Student: The target is a peptide ABC transporter substrate-binding protein from Pseudomonadota.

Target sequence: MRDIRESDWKVLRRLHPLALDRYCERTLGECVQIATGGAESAHARYLALYRLVQARDKTLGMAFDNPRRSTAIMTLISLARLDLLTASELDALSDETREAILRALEPLD

Starting minibinder: VSHHSSSRQELMFLEVLEHLLERMLHKERKYEKSKSEKDYKKFERAKEDFNFFLDWYRDEFDYV

Backbone model:
């Protein structure tokens, strides 16, 4: 509905695969920590790994699935809330779009 | 595929709206206690933020 500027859409298309790889690297790091946890039994580590991957896949679908122009700014907000975009990458967006993202990121206090 | 991708995006949008609502209500309670102009302005800004994203949500997902 609210169509993103074409320049901001192109930025999202460039950032999307980078953010996805960052998310997956973060998740894989968490998987390694669980798989190699010294104190837990193998069965406990197996179950924890399974649950982690399920939870992370849910977030992956919510944030990364099939971005559209009409929801692109919301996709950008979601990526920024997950800490998947750098400050310089946000600077590549138009001022209007960057400000909308920053307003949505403001902490509770 | 049984899942509609827009419904997942709607859930993420609703999470943002929930955050902004909580922030607005927090600022309102602070203003109600202090009655200060500073806290009123903070509440008004939080209200403007919430309304901006609420209007966006309605435009995107609630068109009928």
């Amino acid at each position: 509905m609210r169509d993103i500027r074409e320049s901001d859409w192109k930025v999202l298309r460039r950032l999307h695969p980078l953010a996805l790889d960052r998310y997956c690297e973060r998740t894989l790091g968490e998987c390694v920590q669980i798989a190699t946890g010294g104190a837990e039994s193998a069965h406990a580590r197996y179950l924890a790994l399974y649950r982690l991957v399920q939870a992370r896949d849910k977030t992956l679908g919510m944030a990364f699935d099939n971005p559209r122009r009409s929801t692109a700014i919301m996709t950008l907000i979601s990526l920024a809330r997950l800490d998947l975009l750098t400050a310089s990458e946000l600077d590549a967006l138009s001022d209007e779009t960057r400000e909308a993202i920053l307003r949505a990121l403001e902490p509770l206090d | 595929v049984s899942h509609h991708s827009s419904s997942r995006q709607e859930l993420m949008f609703l999470e943002v709206l929930e955050h902004l609502l909580e922030r607005m209500l927090h600022k309102e309670r602070k203003y109600e206690k202090s009655k200060s102009e500073k806290d009123y302005k903070k509440f008004e800004r939080a209200k403007e933020d919430f309304n901006f994203f609420l209007d966006w949500y309605r435009d995107e997902f609630d068109y009928v």

All structures and binding effects discussed here are computed, not measured.

What does the binder edit H19Y do?

Tutor: The predicted effect is neutral. Tyrosine puts a larger aromatic ring on helix 1, but neither version docks convincingly, so there are no contacts to compare. The starting design remains the parent sequence, the best so far and the one that takes each new edit.

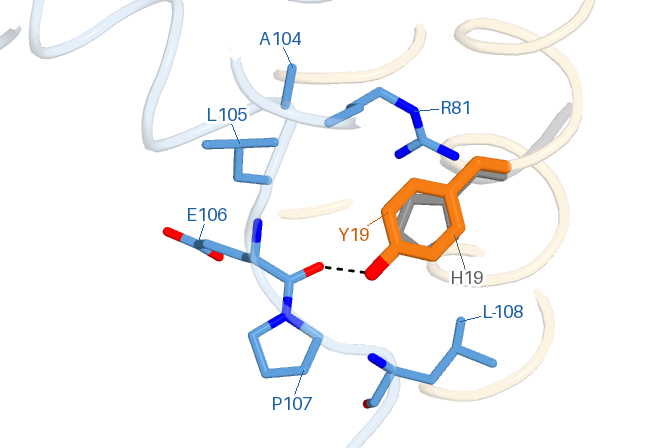
H19Y beside target R81 and A104 to L108, with the old side chain gray, the new one orange and target residues blue. Only one of the repeated predictions is pictured each time, with dashes for its possible hydrogen bonds; some don't hold up in repeat predictions, and the text doesn't count them.

Student: What about D49K, on helix 2?

Tutor: Its predicted effect is negative, so D49 stays. The edit reverses a charge, but without a reliable placement for either binder, the loss cannot be traced to a contact.

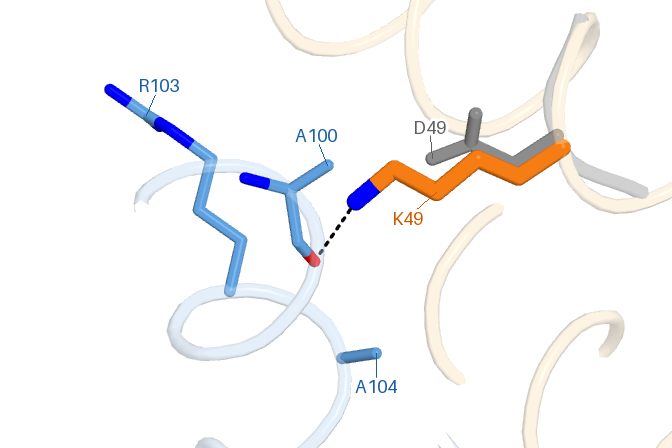
D49K near target A100, R103 and A104, with the old binder superimposed on the new pose.

Student: And K42R, on the same helix?

Tutor: The prediction is essentially unchanged, and the edit is not kept. One long, basic side chain replaces another, and the binding mode remains uncertain.

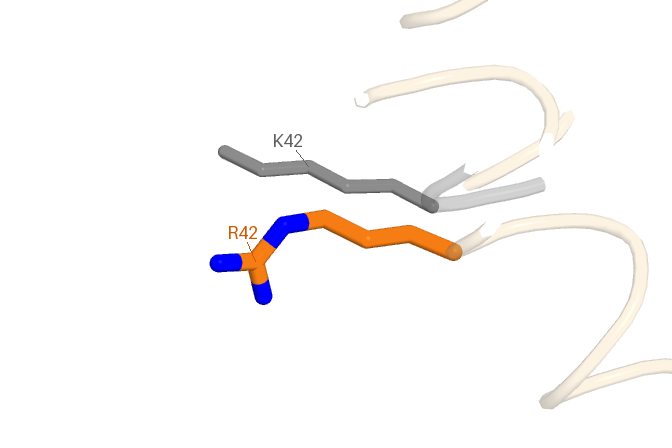
K42R, with no target residue near enough to draw.

Student: How does E15K fare?

Tutor: This variant is predicted to be about level with the parent sequence, which keeps E15. Turning an acid into a base here on helix 1 still gives no dependable picture of the complex.

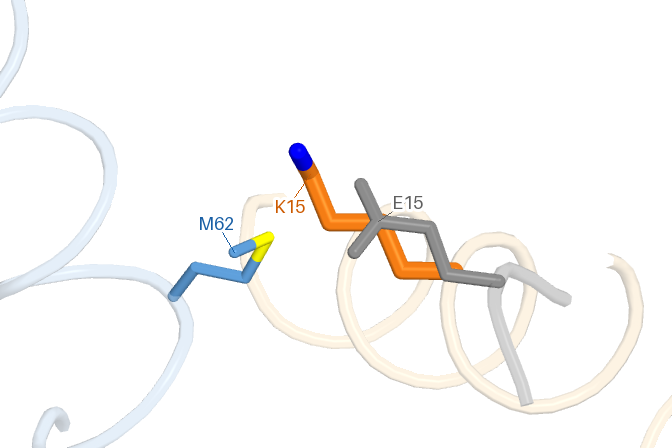
E15K beside target M62.

Student: What happens with R23W?

Tutor: The predicted effect is negative, and R23 stays. A bulky aromatic ring replaces a flexible, charged side chain on helix 1, but both placements are too uncertain to show why that hurts.

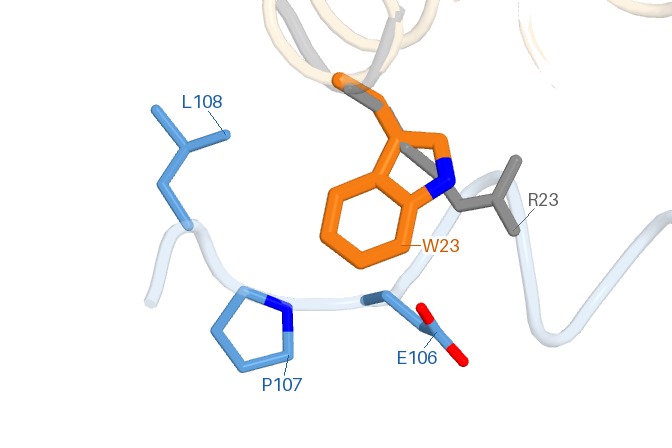
R23W near target E106, P107 and L108, with the old binder overlaid on the new pose.

Student: What does K27R do?

Tutor: It has a large positive predicted effect. With lysine the binder has no settled position, whereas with arginine it docks confidently. R27, on helix 1, forms a salt bridge with target E106 and hydrogen bonds to the backbone of target P107 and L108. Both side chains are positive, so the likely advantage is arginine's flat guanidinium group, which can engage several acceptors along the target's tail at once. This variant becomes the parent sequence.

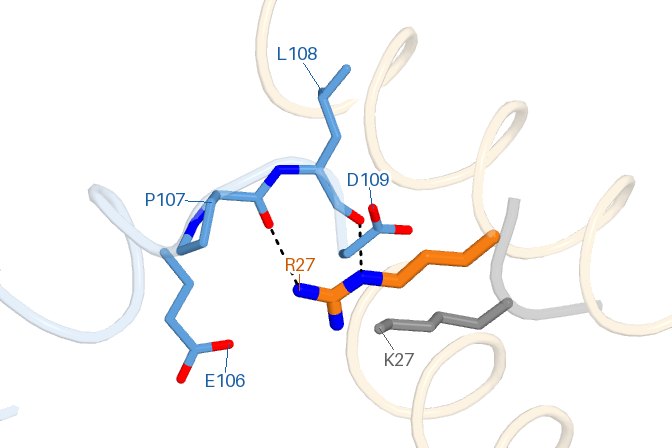
K27R with target E106, P107, L108 and D109.

Student: How about F52V, on helix 2?

Tutor: That is negative in the prediction, so F52 stays. Its ring rests against target M1 and R2, while valine holds no consistent contact, probably because it is too short. The neighbours suffer too: binder F53 loses target M1, and binder W56 and D59 lose target R2. A new contact between binder R8 and target M62 does not compensate.

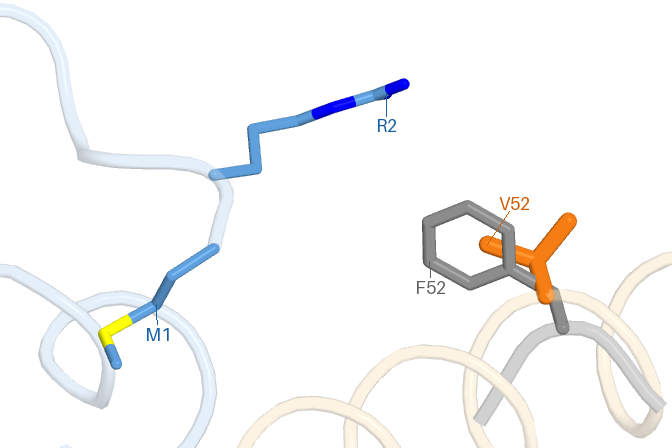
F52V beside target M1 and R2.

Student: What comes of D59N?

Tutor: The predicted effect is negative, and the edit is dropped. Binder D59, on helix 2, makes a salt bridge with target R2. Asparagine has nearly the same shape but no charge, and finds no lasting partner, which suggests that the charge matters. Binder F53 also loses touch with target M1.

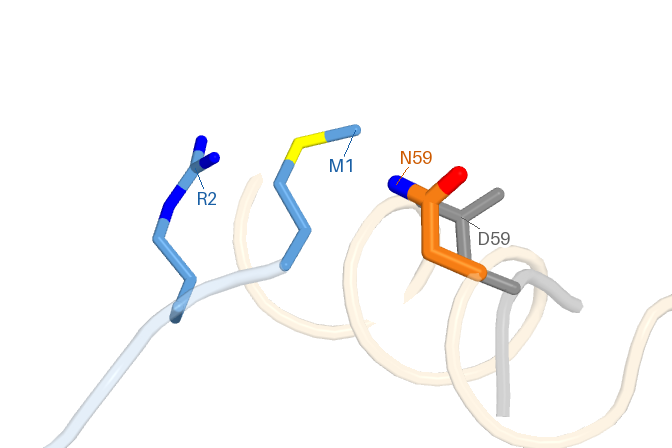
D59N beside target M1 and R2.

Student: And D59I at the same position?

Tutor: Here the predicted effect is strongly negative. Isoleucine only grazes target R2, and binder F53 again loses target M1. Both replacements remove the salt bridge, but a branched hydrophobic group may suit the charged surroundings even less than a polar amide does. The parent sequence keeps D59.

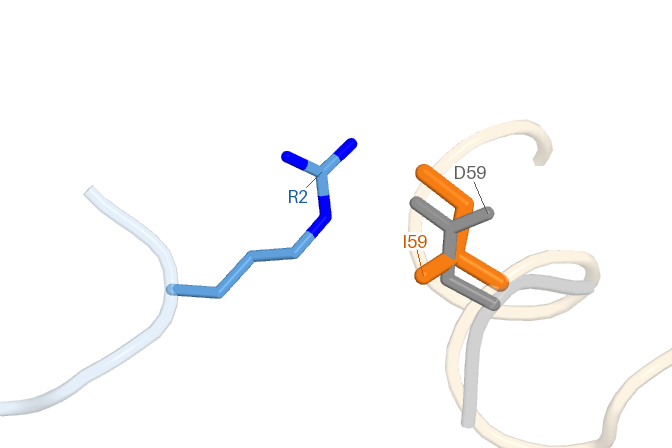
D59I next to target R2.

Student: What about M12R, on helix 1?

Tutor: A large negative effect is predicted, so M12 stays. Methionine nestles against target M74, T75 and S78. Arginine keeps the M74 contact and hydrogen bonds to target T75 and the backbone of target M62, but binder E15, V16 and R23 lose their contacts with target M62, I77 and P107, respectively. Fitting a charge between the target's methionines plausibly costs more than the new hydrogen bonds return.

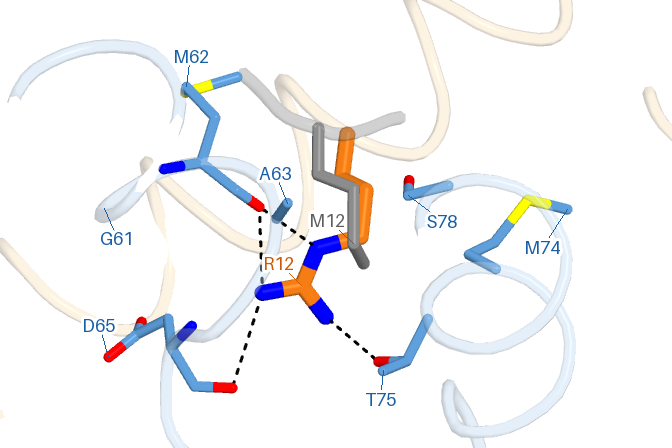
M12R among target residues including M62, M74, T75 and S78.

Student: How does H26R compare with the parent sequence?

Tutor: Its predicted effect is negative, and H26 is retained. On helix 1, the histidine lies against target L108 and hydrogen bonds to target D109. Arginine keeps the packing and forms a salt bridge with D109. However, while binder H19 gains contact with target L108, binder R27 loses its hydrogen bond to that residue's backbone. Disturbing this neighbour may outweigh the new charge pair.

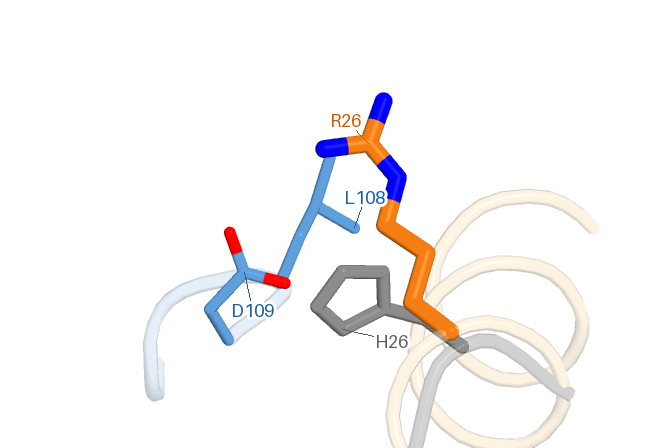
H26R with target L108 and D109.

Student: What does V16Q do?

Tutor: The predicted effect is positive. Valine, in the middle of helix 1, touches target M74 and I77. Glutamine gives up I77 but keeps M74 and reaches target R81 with a hydrogen bond. Elsewhere, binder M12 gains target M62, while binder R23 and F53 lose target P107 and M1, respectively. The site seems to suit a side chain that packs with its stem and bonds with its tip. V16Q joins K27R in the parent sequence.

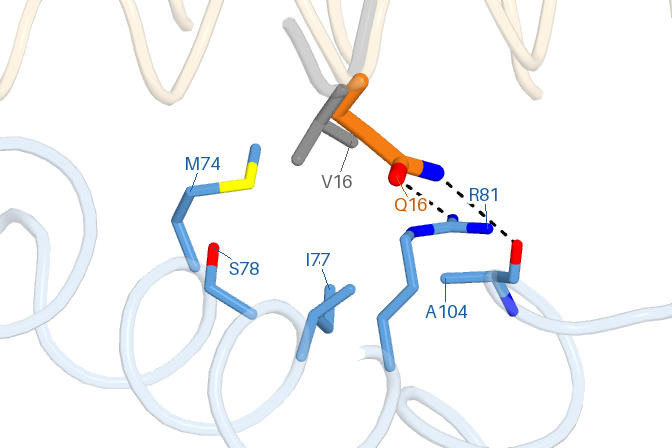
V16Q among target M74, I77, S78, R81 and A104.

Student: And F53L, on helix 2?

Tutor: It comes out strongly negative in the prediction, so F53 stays. Phenylalanine spans target M74 and I77, whereas leucine reaches only M74. Binder M12 loses target T75 and S78, and binder H19 loses target R81, while binder F52 and W56 pick up new neighbours. This suggests that the larger ring helps seat both helices.

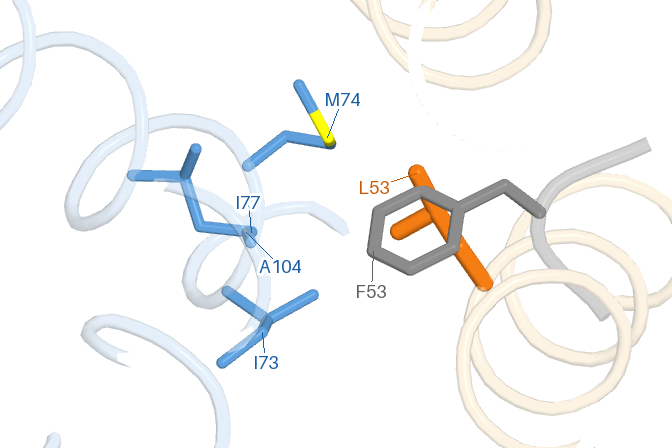
F53L with target I73, M74, I77 and A104.

Student: What happens with W56Q?

Tutor: The predicted effect is large and negative. Tryptophan, on helix 2, presses against target R2, I73 and M74 and hydrogen bonds to the backbone of target S70. Glutamine merely brushes target M1 and S70, and binder D49 and F52 lose packing against target R103 and R2, respectively. An amide can donate a hydrogen bond, but apparently cannot replace the broad indole surface. W56 stays.

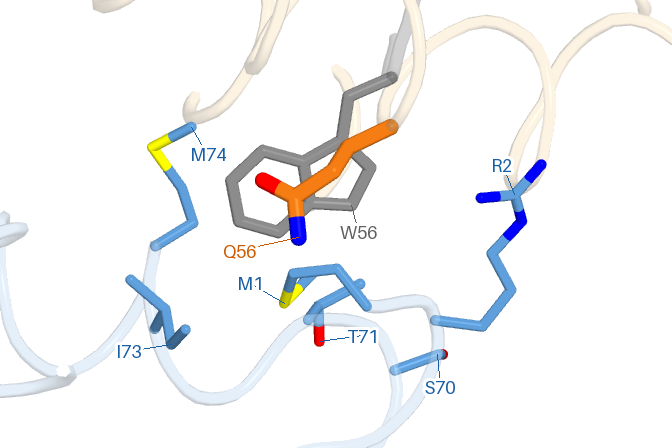
W56Q among target M1, R2, S70, T71, I73 and M74.

Student: How does R8Y fare?

Tutor: This edit has a positive predicted effect and is carried forward. Arginine, early in helix 1, lies against target G61 and D65 and forms a salt bridge with the latter. Tyrosine still touches both and adds target M62. The salt bridge goes, as does a hydrogen bond from binder Q9 to target R68, so covering the methionine with a ring appears to be worth more here than those polar links.

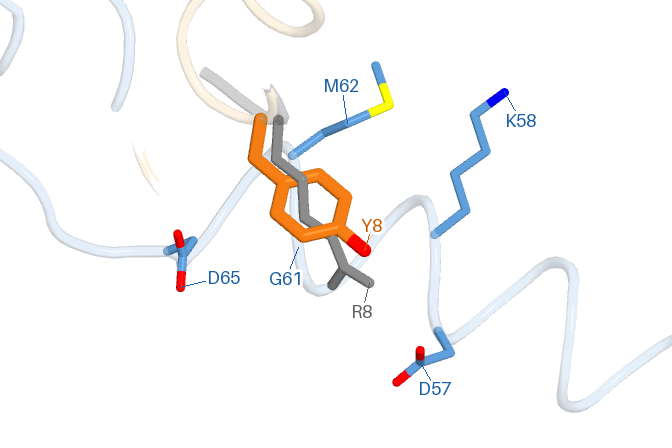
R8Y with target D57, K58, G61, M62 and D65.

Student: What about Q16V, which restores valine with Y8 now present?

Tutor: The predicted effect is strongly negative, so Q16 stays. In this parent sequence, glutamine touches target M74 and hydrogen bonds to both target R81 and the backbone of target A104. Valine keeps M74 and regains target I77, but can make neither bond. Binder W56 also loses target S70 and M74, and binder Q9 loses packing against target T71. This supports the inference that a polar tip matters at position 16.

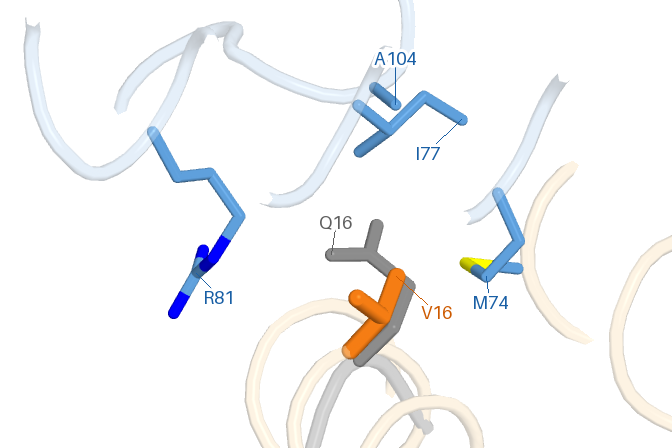
Q16V with target M74, I77, R81 and A104.

Student: Which design is best overall?

Tutor: The R8Y/V16Q/K27R variant. Relative to the start, its predicted effect is strongly positive, and its interface is modelled with confidence.

Final sequence: VSHHSSSYQELMFLEQLEHLLERMLHRERKYEKSKSEKDYKKFERAKEDFNFFLDWYRDEFDYV

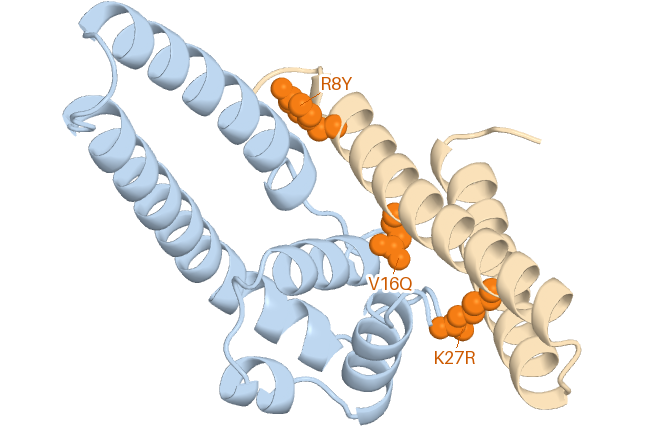
The whole final complex, with the target pale blue, the binder pale orange and the R8Y/V16Q/K27R side chains as orange spheres.

Student: So what does this target want from a binder?

Tutor: The predictions favor a hydrophobic core around target M74, built from methionine at binder position 12 and large aromatic rings at 53 and 56. Beside it, they favor glutamine at 16, which can pack while bonding to target R81 and the backbone of target A104, and tyrosine at 8 over target M62.

At the target's C-terminal tail, they favor arginine at binder position 27, to engage target E106 and the nearby backbone, with histidine next to it at 26. At the target's N-terminus, they favor phenylalanine at binder position 52 and aspartate at 59, both meeting target R2. Binder R23 and D49 also look worth keeping: in the final model, R23 hydrogen bonds to the backbone of target R103, A104 and E106, and D49 forms a salt bridge with target R103.

The predictions argue against shrinking the binder's aromatic residues at 52, 53 and 56, removing its acids at 49 or 59, or putting arginine at 12, valine at 16 or tryptophan at 23. They also caution against adding a salt bridge, as at 26, when it comes at the expense of a neighbour's hold on the target.